Redesigning an antibody against a bacterial cytoplasmic protein

A lysine near the end of a helix, with its long, flexible, positively charged side chain, is the most distinctive residue of the site considered here. The target is a bacterial cytoplasmic protein, and the binder is an antibody Fv. Nobody has measured binding: every structure and outcome comes from a prediction model.

Target sequence: MSIHIIPVNKLSAKALQGVIEEFISRNGTDYGAVEASLETMFRQVKSKLKDGSVVLVFDDETETTNIFLADDPILKKLR

Starting antibody: VH: EVQLVQSGAEVKKPGESLKISCKGSGYTFTNYDIGWVRQMPGKGLEWMGFIQPFDDVTNYAPSFQGQVTISADKSISTAYLQWSSLKASDTAMYYCAREREHDVYSYMDSWGQGTLVTVSS VL: DIQMTQSPSSLSASVGDRVTITCRASQSIYSYLAWYQQKPGKAPKLLIYAASSLESGVPSRFSGSGSGTDFTLTISSLQPEDFATYYCQQYTITPYTFGQGTKVEIK

Residues are numbered sequentially along each chain. Each mutant is made from, and compared with, the best design so far, called the parent.

1. Is predicted binding preserved in the mutant combining heavy-chain N59M (CDR-H2) with light-chain Y32H/Y96F (CDR-L1 and CDR-L3)? The starting antibody has no reliable placement on the target, so the old residues have no known partners. No, it is reduced. The mutant's placement is also uncertain, leaving no contacts to explain the loss.

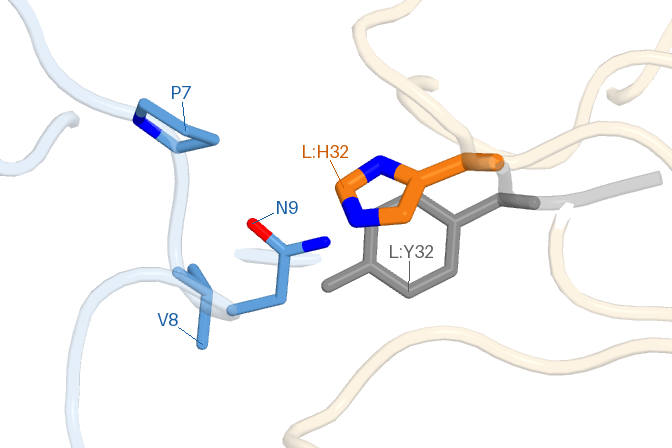
Light-chain Y32H near target P7, V8 and N9, with the old side chain gray, the new one orange and the target's residues blue. In every panel, a dashed line is a polar contact in that particular model; a bond that most other predictions lack is treated as absent in the text.

2. Would light-chain Y30M/T94N, in CDR-L1 and CDR-L3, be a step backward? Neither old residue has a dependable contact. Yes, predicted binding worsens. An aromatic ring becomes a flexible chain and a branched hydroxyl side chain becomes an amide, but with docking unresolved, neither can be blamed.

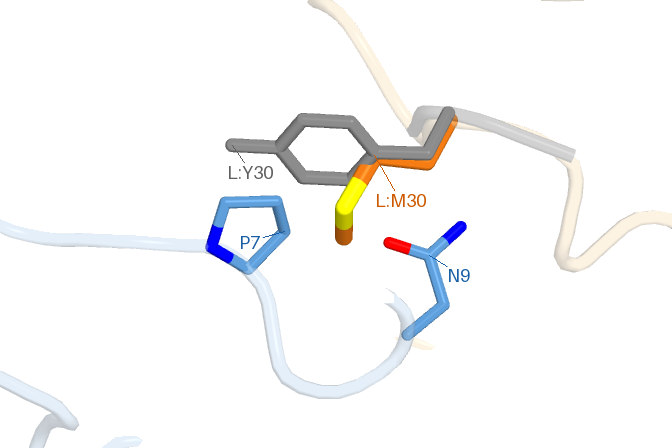
Light-chain Y30M near target P7 and N9.

3. Does heavy-chain F50V (CDR-H2) with light-chain Y30L strengthen binding? What the two original rings touch is unknown. No, computed binding gets weaker. Smaller aliphatic side chains may offer less packing surface, although no trustworthy complex emerges to show it.

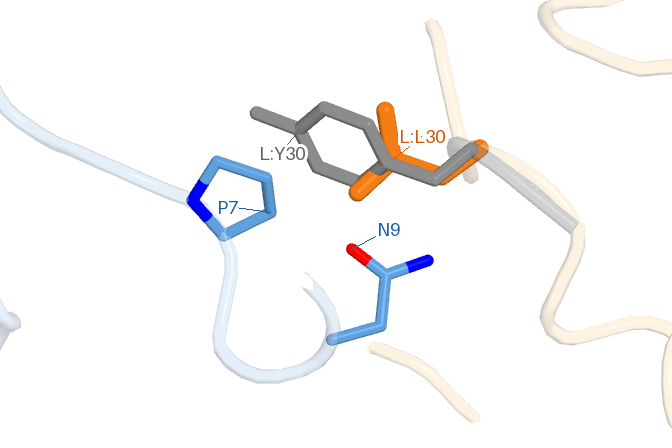
Light-chain Y30L near target P7 and N9.

4. Is heavy-chain D55N (CDR-H2) with light-chain Y32H an improvement? Again, the parent's contacts are undefined. No, the model makes it a step backward. The mutant gives up a negative charge and shrinks a ring, and it still finds no settled position.

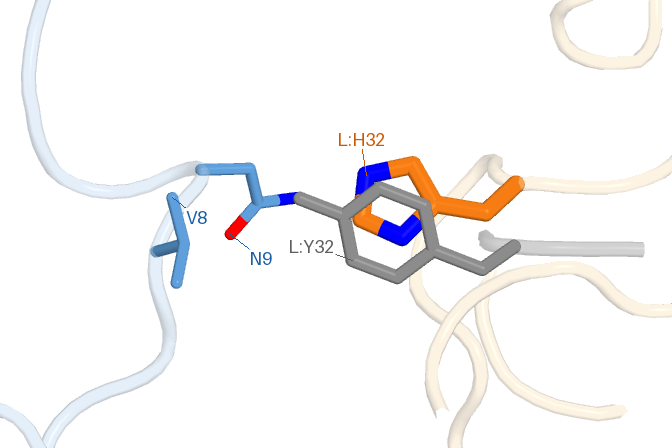
Light-chain Y32H beside target V8 and N9.

5. Is binding preserved in light-chain Y30G/Y96L? Neither tyrosine has an established partner. No, it is predicted to fall. Glycine removes a side chain and may loosen CDR-L1, but the uncertain docking leaves the cause open.

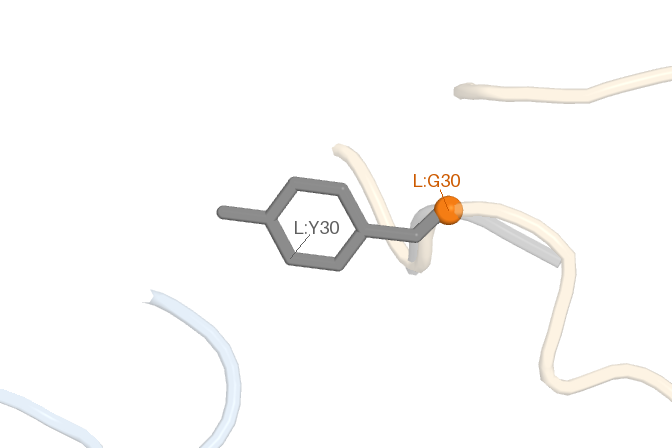
Light-chain Y30G, with the old binder laid onto the new pose and no target residue close enough to draw.

6. Would heavy-chain D103F/S106Y, replacing two small polar CDR-H3 residues of unknown contacts, be a step backward? Yes, modelled binding worsens. The added aromatic bulk does not anchor the loop in any convincing way.

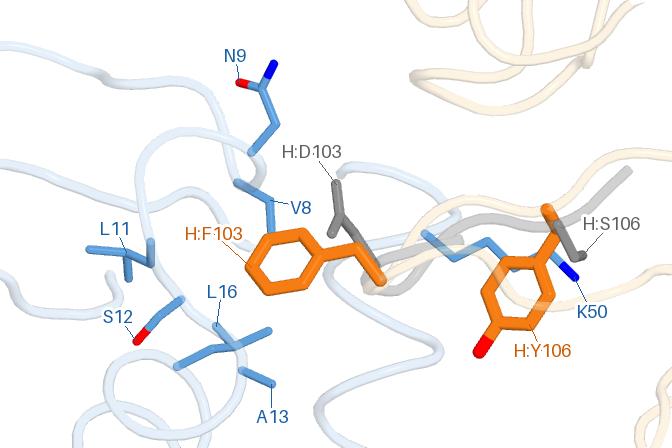
Heavy-chain D103F/S106Y with target V8, N9, L11, S12, A13, L16 and K50.

7. Does light-chain I93G/T94G strengthen binding? These CDR-L3 neighbors have no assignable contacts in the parent. No, predicted binding stays about the same. Since neither antibody docks reliably, the tie says little about these side chains, and the parent stays.

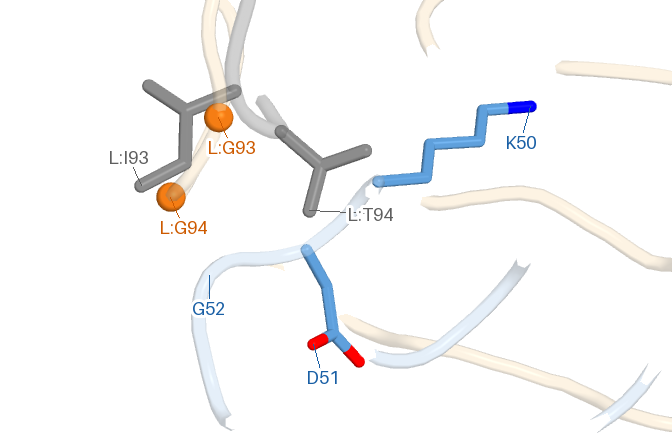
Light-chain I93G/T94G near target K50, D51 and G52.

8. Is heavy-chain D103Q/Y105Q, in CDR-H3, an improvement? The aspartate and tyrosine have no known partners. Yes, it is a predicted improvement, and it becomes the parent. A credible complex now appears. Heavy-chain Q103 lies against target V8 and L16 and hydrogen-bonds to the backbone of target L11 and S12, while heavy-chain Q105 only grazes target V8. Glutamine probably suits position 103 because it combines reach with an amide that can donate hydrogen bonds, which aspartate and phenylalanine side chains cannot. Removing the tyrosine may also help.

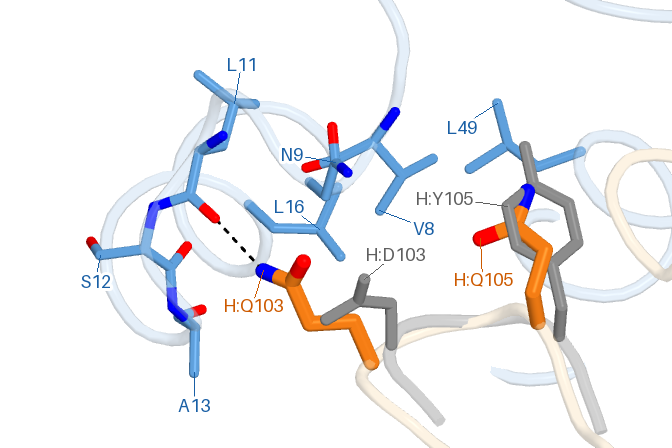
Heavy-chain D103Q/Y105Q with target V8, N9, L11, S12, A13, L16 and L49.

9. Is binding preserved with heavy-chain N59M and light-chain I93K? The asparagine brushes target D51, and the isoleucine rests on target D51 and G52. No, the model predicts weaker binding and loses the defined pose. A lysine beside an aspartate looks attractive, but it may sacrifice compact packing and add positive charge near target K50. The two mutations are not separated here.

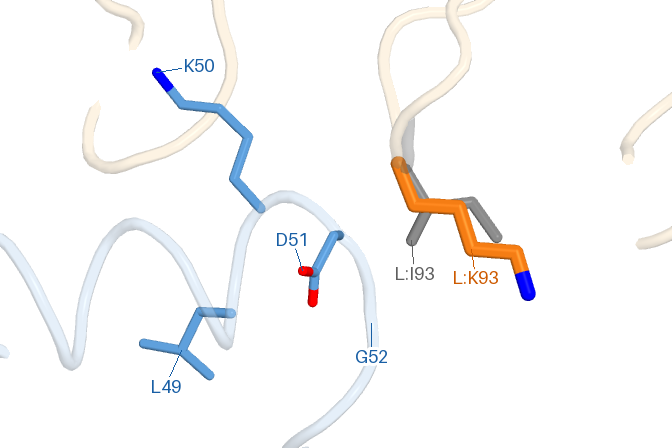
Light-chain I93K with target L49, K50, D51 and G52.

10. Would heavy-chain V57I/S106T be a step backward? V57, in CDR-H2, just reaches target S47, and S106 makes no lasting contact. No, it is a predicted step forward and the new parent. Heavy-chain I57 packs against target R43 and Q44, and heavy-chain T106 skims target K50, although heavy-chain Q103 loses touch with target L16. Isoleucine's extra carbon plausibly reaches the nonpolar stems of those long target side chains, but the credit belongs to the pair.

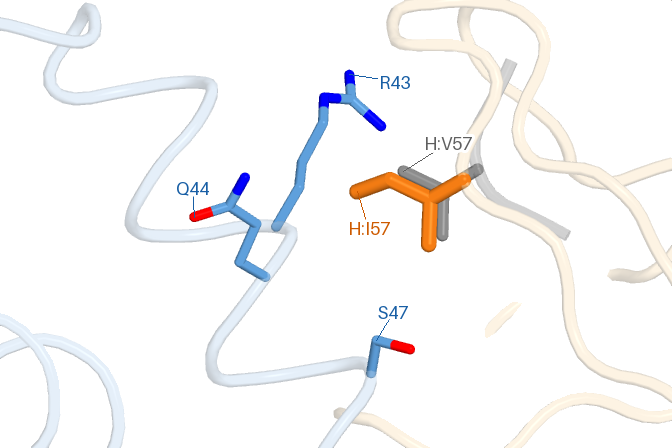
Heavy-chain V57I with target R43, Q44 and S47.

11. Does heavy-chain I57N/Q103D with light-chain E55Q strengthen binding? In the parent, heavy-chain I57 covers target R43 and Q44, and heavy-chain Q103 meets target V8 and N9 and bonds to the L11 backbone. Light-chain E55, in CDR-L2, has no persistent contact. No, computed binding weakens. Heavy-chain N57 trades its packing for a hydrogen bond to target S47. Heavy-chain D103 keeps its packing but loses the backbone bond, and light-chain Q55 stays uninvolved. The new bond apparently fails to repay the losses.

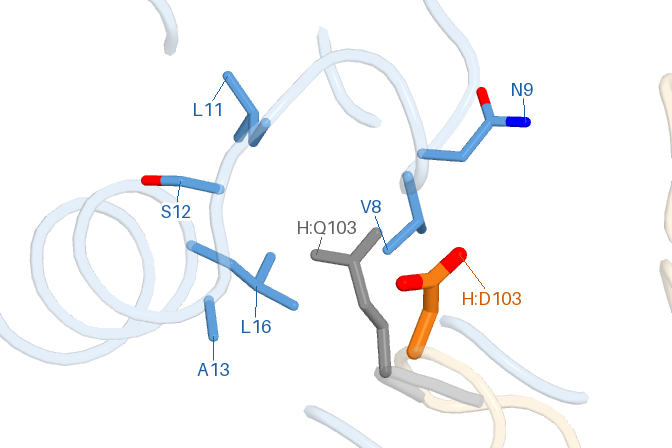
Heavy-chain Q103D with target V8, N9, L11, S12, A13 and L16.

12. Is heavy-chain D55E/I57V with light-chain Y30I an improvement? Heavy-chain D55 lightly touches target T40 and R43, heavy-chain I57 sits on target R43 and Q44, and light-chain Y30 lies on target P7. No, it is a large predicted step backward, and the docking becomes unreliable. A longer acid, a shorter hydrophobe and the loss of a ring against proline could each spoil the fit.

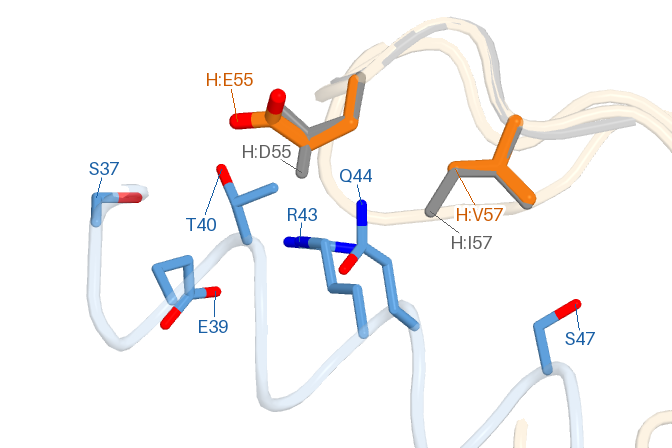
Heavy-chain D55E/I57V laid onto the earlier design's pose, with target S37, E39, T40, R43, Q44 and S47.

13. Is binding preserved in heavy-chain D33Y/N59M? D33, in CDR-H1, forms a salt bridge with target K50, and N59 has only glancing contact with target D51. It is preserved and improved in the prediction, so both mutations carry forward. Heavy-chain Y33 hydrogen-bonds to target K50, and heavy-chain M59 spreads across target S47, K50 and D51. Heavy-chain Q52 and D55 now pack on target R43, with D55 also forming a salt bridge to it. Broader packing seems to outweigh the lost charge pair. N59M also appears in mutants 1 and 9, which fare worse, so any benefit probably depends on its companions.

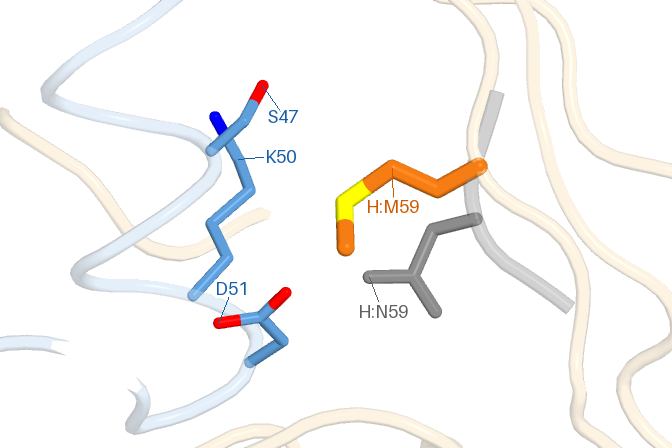
Heavy-chain N59M with target S47, K50 and D51.

14. Would heavy-chain D55P with light-chain Y32I/Y96E be a step backward? Heavy-chain D55 packs on target T40 and R43, hydrogen-bonding to the first and pairing charges with the second. Light-chain Y32 rests on target N9 and bonds to its backbone, while light-chain Y96 grazes target K50. Yes, predicted binding worsens sharply, and no dependable pose remains. Proline and isoleucine side chains cannot make those polar bonds, a likely cost that an acid near the target lysine does not offset.

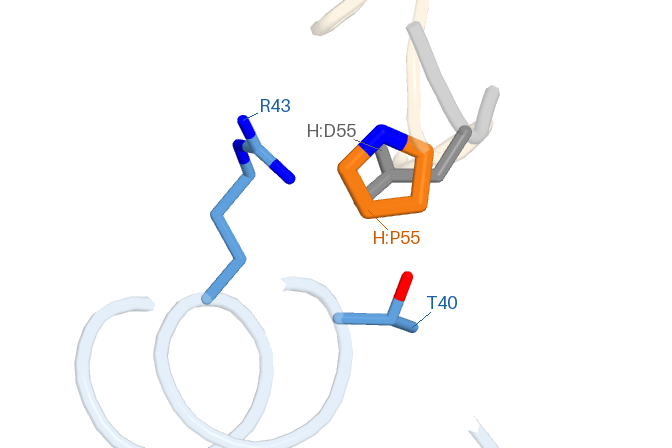
Heavy-chain D55P laid onto the earlier design's pose, with target T40 and R43.

15. Does heavy-chain N31D/R100Y with light-chain T92L strengthen binding? The heavy-chain residues, in CDR-H1 and CDR-H3, make no regular contact, and light-chain T92, in CDR-L3, brushes target K50. Yes, modelled binding strengthens, and the mutations are kept. The contacts do not explain why: heavy-chain D31 and Y100 remain off the target, light-chain L92 still only brushes target K50, and light-chain I93 loses target G52. A more negative antibody may suit this lysine- and arginine-bearing helix.

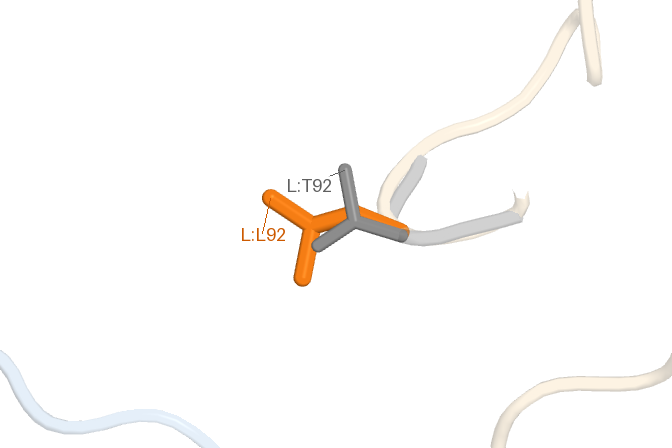
Light-chain T92L, with no target residue close enough to draw.

Mutant 15 is the best design overall, with a confidently modelled interface and far better predicted binding than the start. It carries heavy-chain N31D/D33Y/V57I/N59M/R100Y/D103Q/Y105Q/S106T and light-chain T92L.

Final antibody: VH: EVQLVQSGAEVKKPGESLKISCKGSGYTFTDYYIGWVRQMPGKGLEWMGFIQPFDDITMYAPSFQGQVTISADKSISTAYLQWSSLKASDTAMYYCAREYEHQVQTYMDSWGQGTLVTVSS VL: DIQMTQSPSSLSASVGDRVTITCRASQSIYSYLAWYQQKPGKAPKLLIYAASSLESGVPSRFSGSGSGTDFTLTISSLQPEDFATYYCQQYLITPYTFGQGTKVEIK

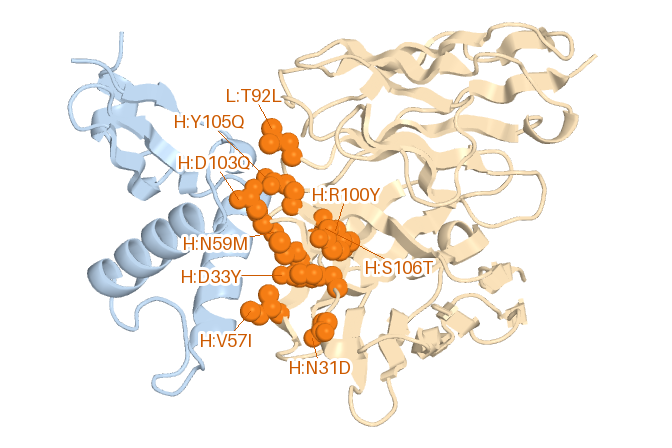
The final complex, with the target pale blue, the binder pale orange and side chains that differ from the start as orange spheres.

The predictions favor surrounding target K50 with both packing and polar partners. Heavy-chain F50, M59 and V104 pack against it, heavy-chain Y33 and light-chain T94 hydrogen-bond to it, and the acid of heavy-chain E101 pairs with both it and target K46. Along the same helix, they favor a short acid at heavy-chain 55 for target T40 and R43, and isoleucine at heavy-chain 57 over target R43 and Q44. Near the target's N-terminus, they favor glutamine at heavy-chain 103 for the L11 backbone, and tyrosines at light-chain 30 and 32 for target P7 and N9.

Although mutations are only tested in groups, the predictions argue against replacing those two tyrosines, light-chain Y96 or heavy-chain D55. They also disfavor shortening heavy-chain I57, aspartate or phenylalanine at heavy-chain 103, and lysine at light-chain 93.